User: The target is nitrogen regulatory protein P-II from Alphaproteobacteria.

Target sequence: MKFKFITATINISMVDKVEQRLRKIAAPGLSVSNVQGYGAHKNFFQRDLMTTHARLQIYAPENRVAEIVDAIMDAGGTGSEDDGIVAVSSVDAVYRIGDKKEANAEEF

Starting nanobody sequence: QLQLVESGGGLVQAGGSMRLSCAASGSLTNKSVGWHRQAPGKQRELVAAILYDVTLYDDSVKGRFTISRDNTKNTVYLQMNSLKVEDTAVYYCARYHSGEDGKSYWGQGTQVTVSS

Predicted structure:
Amino acid sequence: MKFKFITATINISMVDKVEQRLRKIAAPGLSVSNVQGYGAHKNFFQRDLMTTHARLQIYAPENRVAEIVDAIMDAGGTGSEDDGIVAVSSVDAVYRIGDKKEANAEEF
Amino acid sequence: QLQLVESGGGLVQAGGSMRLSCAASGSLTNKSVGWHRQAPGKQRELVAAILYDVTLYDDSVKGRFTISRDNTKNTVYLQMNSLKVEDTAVYYCARYHSGEDGKSYWGQGTQVTVSS
């Protein structure tokens, strides 16, 4: 079984709801950072075309991807174009720094 | 409480086709659904899913399998073509969690055996 890398850019106001949902499904590790970017809506009368979003990063076994993506979309979505995106990427390998071994996706 | 019942499994020769069905006791409208499989001695793996209007497939089945659903019948389908011996597994239907309980619902599974 392979690891996948799930990254999501969601509205910052929805971070707590999404984190709670991911915790309920026991999603493997989660990293959160604040980011600025622009979305589909632009306001030409304002200097700042950027909106504040949170970036979520999850390394997960492939068999958990559908469940995790569903959780992010359900908890983080309001139907607005400002809701953000979630992307899934392939990962060649994951290594644990602490014990200096390759992580095994089946353990998750 | 939602119940999922898979059907349509059985024995099929390599190169053949089979269609699995998953009947839900409640509405699947606006719900994300999927098929997973577990071969003997292996862990359960994702086969295909419908996340709202988006479909996704494991690379090993892409181009051969098609997931679909009929919301009027509360049923999810998996059309499996060009079957290989490696596709032999118990196939499980899932409705991924929604709401506050965080619970995904799983069927009992249906056996698919592909003979060479």

Reply: Every structure and outcome here is a computed prediction, with no experimental confirmation.

User: The first step is L28F+D53K, numbering sequentially along each chain. Neither L28 in the binder's CDR1 nor D53 in its CDR2 keeps steady contact with the target. Would this help or hurt the interaction?

Reply: Neither, really. Predicted binding is about the same, so the starting design remains the incumbent. F28 and K53 make no lasting contact either, which probably explains the indifference.

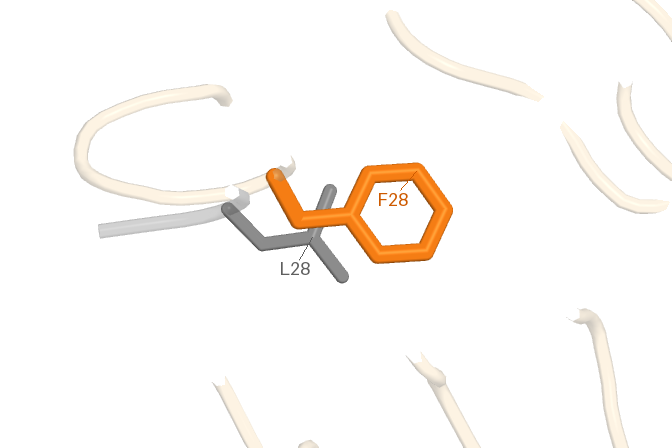
L28F, with no target residue near enough to draw; close-ups show old side chains in gray, new ones in orange and target residues in blue. These views use one predicted model apiece and draw its polar contacts as dashes; the description keeps to bonds found in a majority of the models.

User: Binder L51 rests against target A66 and V69, while G99 in CDR3 grazes target R21 and D74. L51W+G99W: good idea or bad idea for binding?

Reply: Bad idea; predicted binding drops sharply. The variant has no reliable placement on the target. Tryptophan may be too large for the leucine's space, though either change could be responsible.

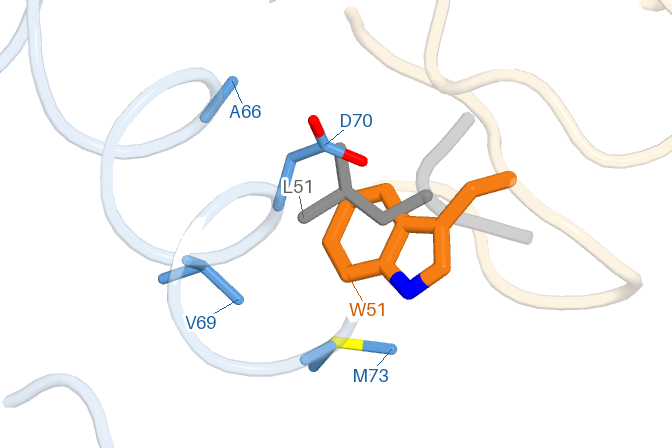
L51W overlaid on the earlier design's pose, with target A66, V69, D70 and M73.

User: Binder Y52 lies against target M73 and hydrogen-bonds to D74, while binder L28 has no steady partner. What does L28I+Y52G do to binding?

Reply: It weakens predicted binding, and the bound arrangement becomes uncertain. Losing the tyrosine's ring and hydroxyl with nothing to compensate is a plausible cause, although that change isn't isolated.

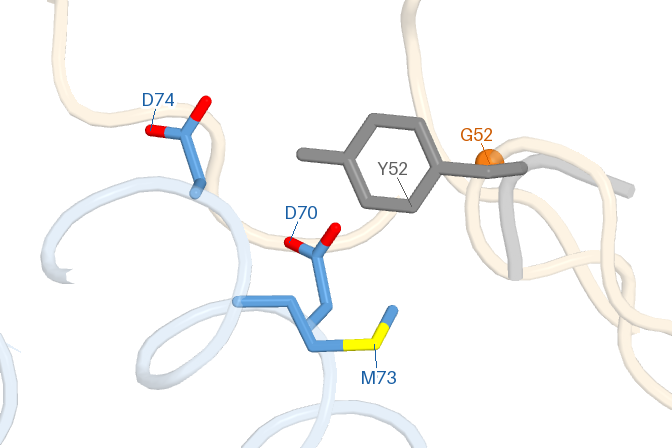
Y52G beside target D70, M73 and D74.

User: Binder D58 sits near target E62, both negatively charged, and binder G99 brushes target R21 and D74. Does D58I+G99A make this a better binder?

Reply: No, it's predicted to be about the same. I58 leans on target E62, and A99 skims target R21, K24 and D74. Any relief from repulsion may be offset by putting a greasy side chain against a carboxylate.

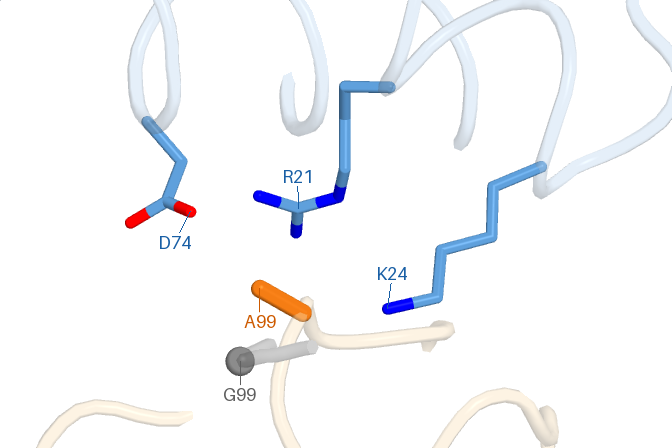
G99A beside target R21, K24 and D74.

User: In CDR3, E100 makes a backbone hydrogen bond to target K24, and G102 lightly touches target K24 and I25. Tighter or looser binding after E100D+G102V?

Reply: Looser, in the prediction, with no dependable pose to inspect. Valine might restrict a loop shape that glycine allows, but the shorter acid could also matter.

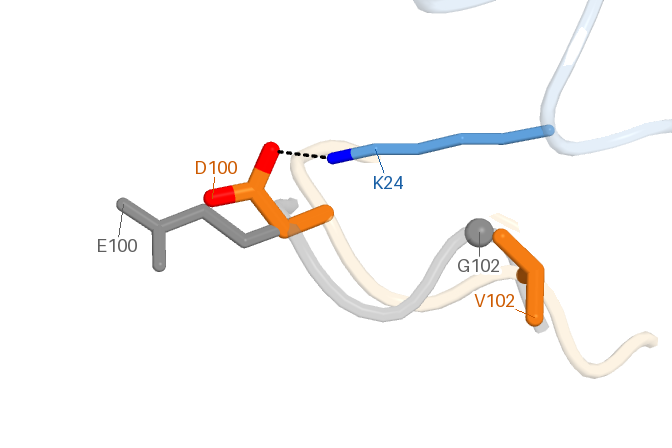
E100D+G102V with target K24.

User: Binder S32 sits against target D70 and hydrogen-bonds to it, while binder D58 still faces target E62. Does S32G+D58T bring stronger binding than the incumbent's?

Reply: Yes, stronger binding is predicted, and this becomes the incumbent. T58 hydrogen-bonds to target E62. G32 only grazes target D70, which binder L51 now contacts. Trading charge repulsion for a hydrogen bond is a likely benefit, though the two changes can't be separated.

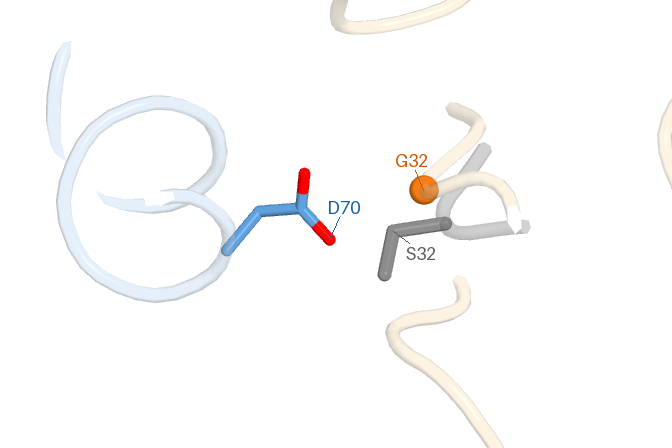
S32G beside target D70.

User: Binder T58 now has that bond to target E62, and binder G99 skims target R21 and K24. Would T58N+G99E help or hurt?

Reply: Hurt, according to the prediction. N58 still hydrogen-bonds to target E62, and E99 only brushes target R21 and K24, forming no salt bridge. These contacts don't explain the loss.

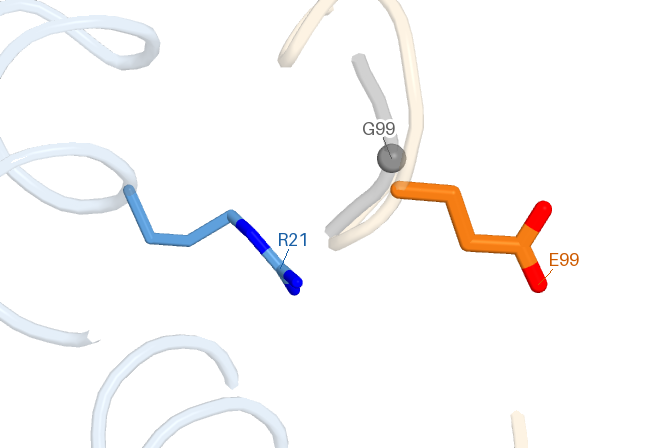
G99E beside target R21.

User: Binder A49 just reaches target A66. Binder S98 makes a backbone hydrogen bond to target R21 and nestles against target D74, hydrogen-bonding there too. A49L+S98Y: good idea or bad idea?

Reply: Bad idea; expected binding falls steeply, and no trustworthy pose emerges. Both changes enlarge small residues at the interface, so crowding is plausible, as is loss of the serine's bond to target D74.

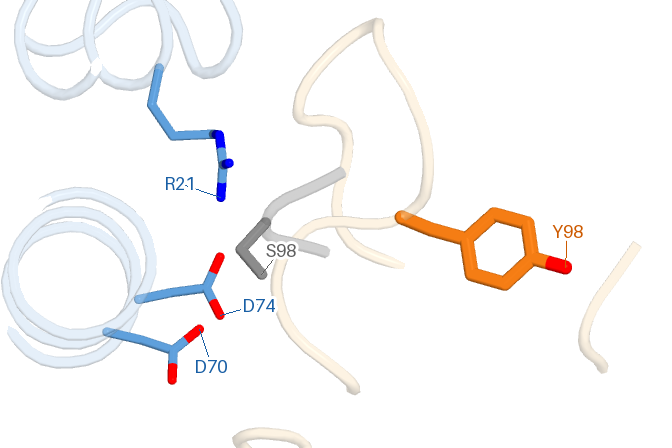
S98Y overlaid on the earlier design's pose, with target R21, D70 and D74.

User: Binder T58 hydrogen-bonds to target E62, and binder E100 has its backbone bond to target K24. What does T58R+E100Y do to binding?

Reply: It weakens modelled binding. R58 forms a salt bridge with target E62, and Y100 keeps the backbone bond. At target N63, binder H36 gains contact while binder R44 loses its backbone hydrogen bond. That rearrangement may cost more than the salt bridge returns.

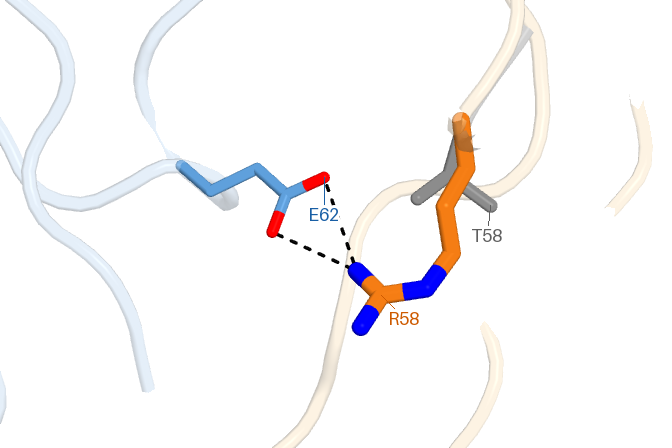
T58R beside target E62.

User: Binder G32 grazes target D70, and binder Y52 still engages target M73 and D74. Does G32S+Y52G make this a better binder?

Reply: No, a worse one by prediction. S32 recovers its hydrogen bond and packing with target D70, but G52 has no steady partner. The serine apparently cannot make up for the missing tyrosine.

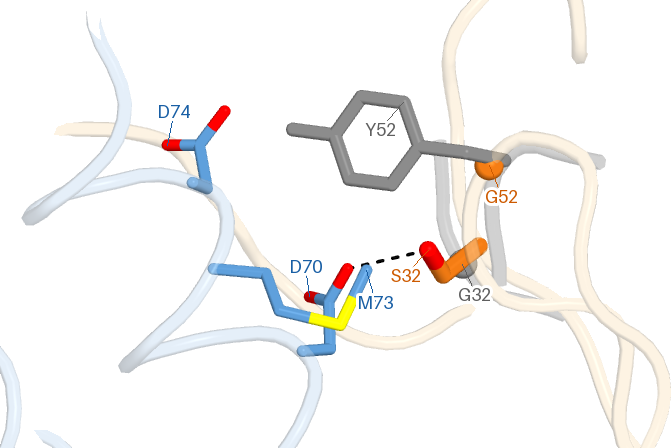
G32S+Y52G with target D70, M73 and D74.

User: In CDR3, G99 brushes target R21 and K24, and S104 hydrogen-bonds to target E67. Tighter or looser after G99H+S104N?

Reply: Neither, really; computed binding holds steady and the incumbent stays. H99 settles against target R21, while N104 loses the bond and hardly reaches target E67. A gain and a loss may cancel.

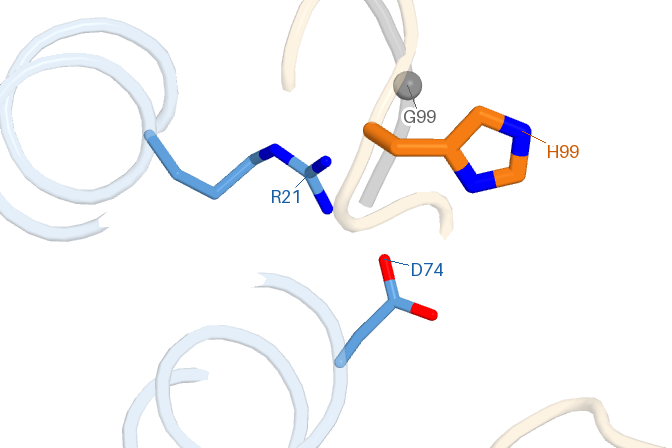
G99H beside target R21 and D74.

User: In CDR2, Y52 contacts target M73 and D74, while L56 has no steady partner. Does Y52G+L56Y bring stronger binding than the incumbent's?

Reply: Yes, predicted binding is stronger, and both changes carry forward. G52 gives up the tyrosine's contacts, and binder R44 loses its backbone bond to target N63, but Y56 hydrogen-bonds to target E62 and packs against V65. Since both earlier pairs containing Y52G fare worse, Y56 probably drives the gain, offering a hydroxyl to the acid and a ring to the valine.

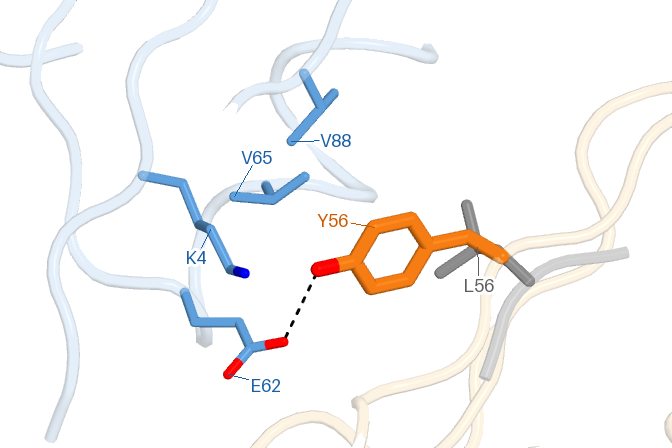
L56Y beside target K4, E62, V65 and V88.

User: Binder G32 now makes a backbone hydrogen bond to target D70, and binder S98 hydrogen-bonds to target D74. Would G32R+S98L help or hurt?

Reply: Hurt, and badly, in the prediction. The binder can't be placed with confidence. Leucine's side chain cannot replace the serine's hydrogen bond, and arginine may be too bulky despite its favorable charge.

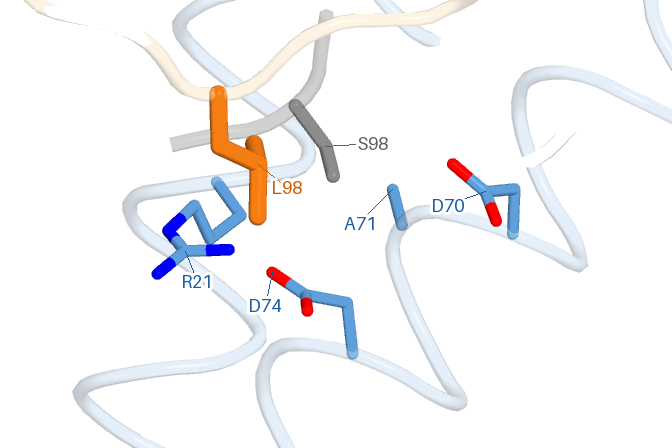
S98L overlaid on the earlier design's pose, with target R21, D70, A71 and D74.

User: Binder G32 has that backbone bond to target D70, and binder L51 rests on target V69. G32S+L51I: good idea or bad idea?

Reply: Bad idea; modelled binding drops. S32 touches and hydrogen-bonds to target D70, and I51 meets target A66, V69 and D70. However, binder Y96 loses its packing against target D70, and binder S98 its bond to target D74. Isoleucine branches close to the backbone and may shift how the binder sits.

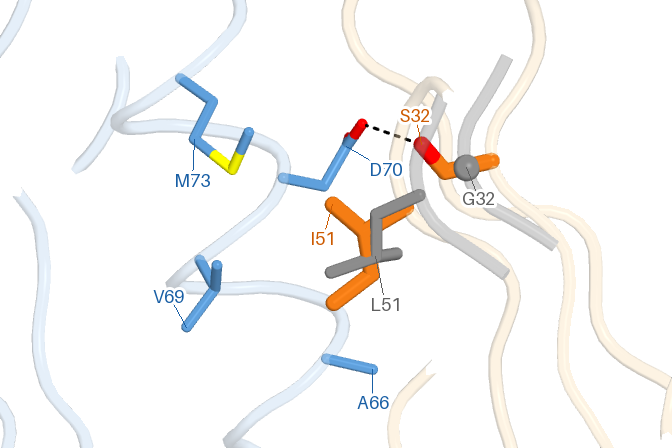
G32S+L51I with target A66, V69, D70 and M73.

User: Binder T29 in CDR1 has no steady contact, and binder L51 still leans on target V69. What does T29A+L51V do to binding?

Reply: It weakens predicted binding. A29 stays unengaged, while V51 touches target V69, D70 and M73. Binder R44 regains its bond to target N63, but binder Y56 loses its packing with target V65. As with isoleucine, early branching may fit less well than leucine's shape, even while touching more of the target.

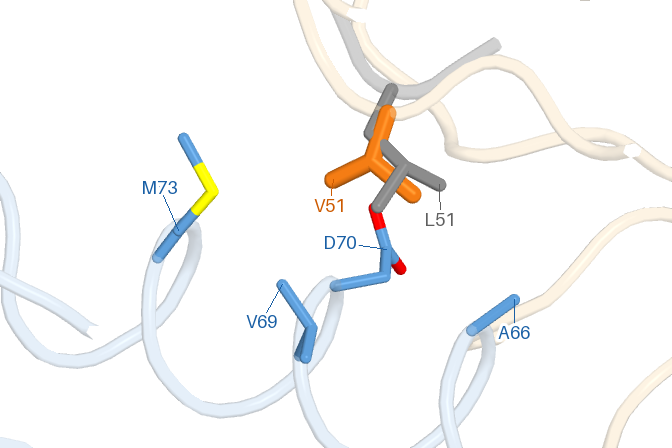
L51V beside target A66, V69, D70 and M73.

User: Binder G32 keeps its backbone bond to target D70, and binder S104 now only skims target E67. Does G32S+S104T make this a better binder?

Reply: No, its computed binding is essentially no different. S32 packs against target D70 and hydrogen-bonds to it, T104 still only skims target E67, and binder S98 loses its bond to target D74. These small shifts seem to balance.

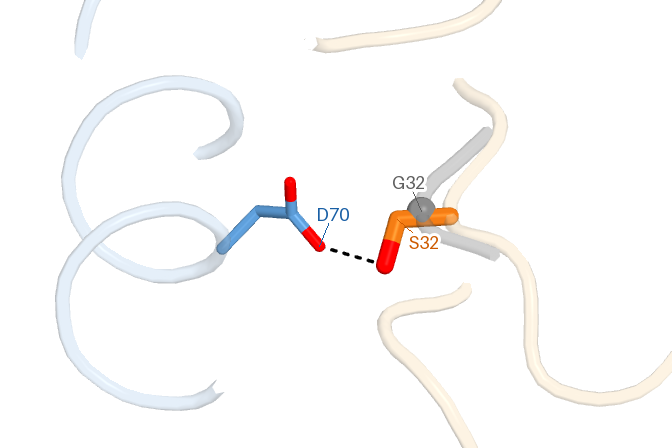
G32S beside target D70.

User: Binder G32 is still bonded to target D70, and V54 in CDR2 grazes target M73. Tighter or looser after G32S+V54G?

Reply: Tighter, by prediction, making this the incumbent. S32 again touches and hydrogen-bonds to target D70, while G54 has no steady contact. Binder R44 regains its backbone bond to target N63 and binder H97 gains packing against target R21, although binder S98 loses its bond to target D74. Other pairs containing G32S bring no gain, so glycine at 54 may help by letting the loop relax, but that change is never tested alone.

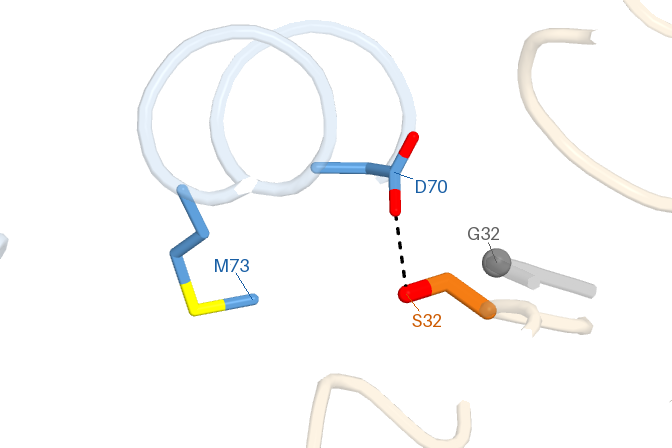
G32S with target D70 and M73.

User: Where does that leave the design?

Reply: This incumbent is the best overall, with a confidently modelled interface and far better predicted binding than the start. It carries Y52G+V54G+L56Y+D58T, with position 32 back to serine.

Final sequence: QLQLVESGGGLVQAGGSMRLSCAASGSLTNKSVGWHRQAPGKQRELVAAILGDGTYYTDSVKGRFTISRDNTKNTVYLQMNSLKVEDTAVYYCARYHSGEDGKSYWGQGTQVTVSS

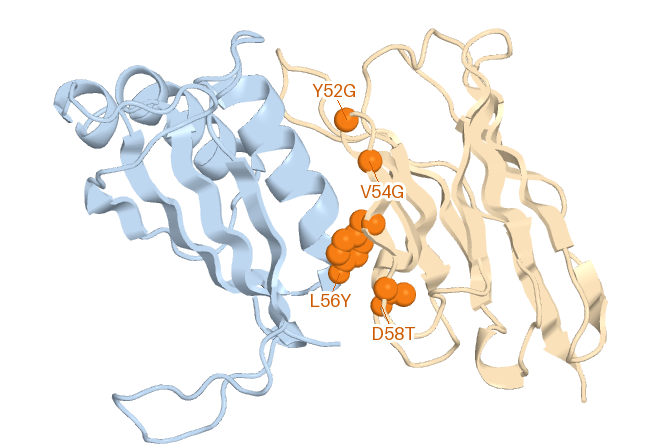
The whole final complex, with the target in pale blue, the binder in pale orange and side chains that differ from the start as orange spheres.

User: What does this target want from a binder?

Reply: The predictions favor covering the target's helical stretch from E62 to A71, with hydroxyls for its acids and nonpolar surfaces for the residues between them. Binder Y56 and T58 hydrogen-bond to target E62, and binder S32 to target D70. Y56 also covers target V65, while leucine at binder position 51 fits target A66 and V69.

In CDR3, the ring of Y96 lies across target A66, E67 and D70, and that of H97 meets target R21, I25, D70 and A71. Binder E100 makes a backbone bond to target K24. The framework adds Q43 against target M1 and E106, R44 bonded to target N63, L46 on target A66, and a salt bridge from D59 to target K2. Of these CDR3 and framework residues, only E100 is varied, so the others' roles rest on modelled contacts alone.

With the caution that every change comes paired, the predictions favor keeping binder positions 32, 49 and 98 small, leucine at 51 over isoleucine, valine or tryptophan, and threonine at 58 over aspartate, asparagine or arginine. They also argue against E100D+G102V, and against removing Y52 without a compensating contact such as Y56 supplies.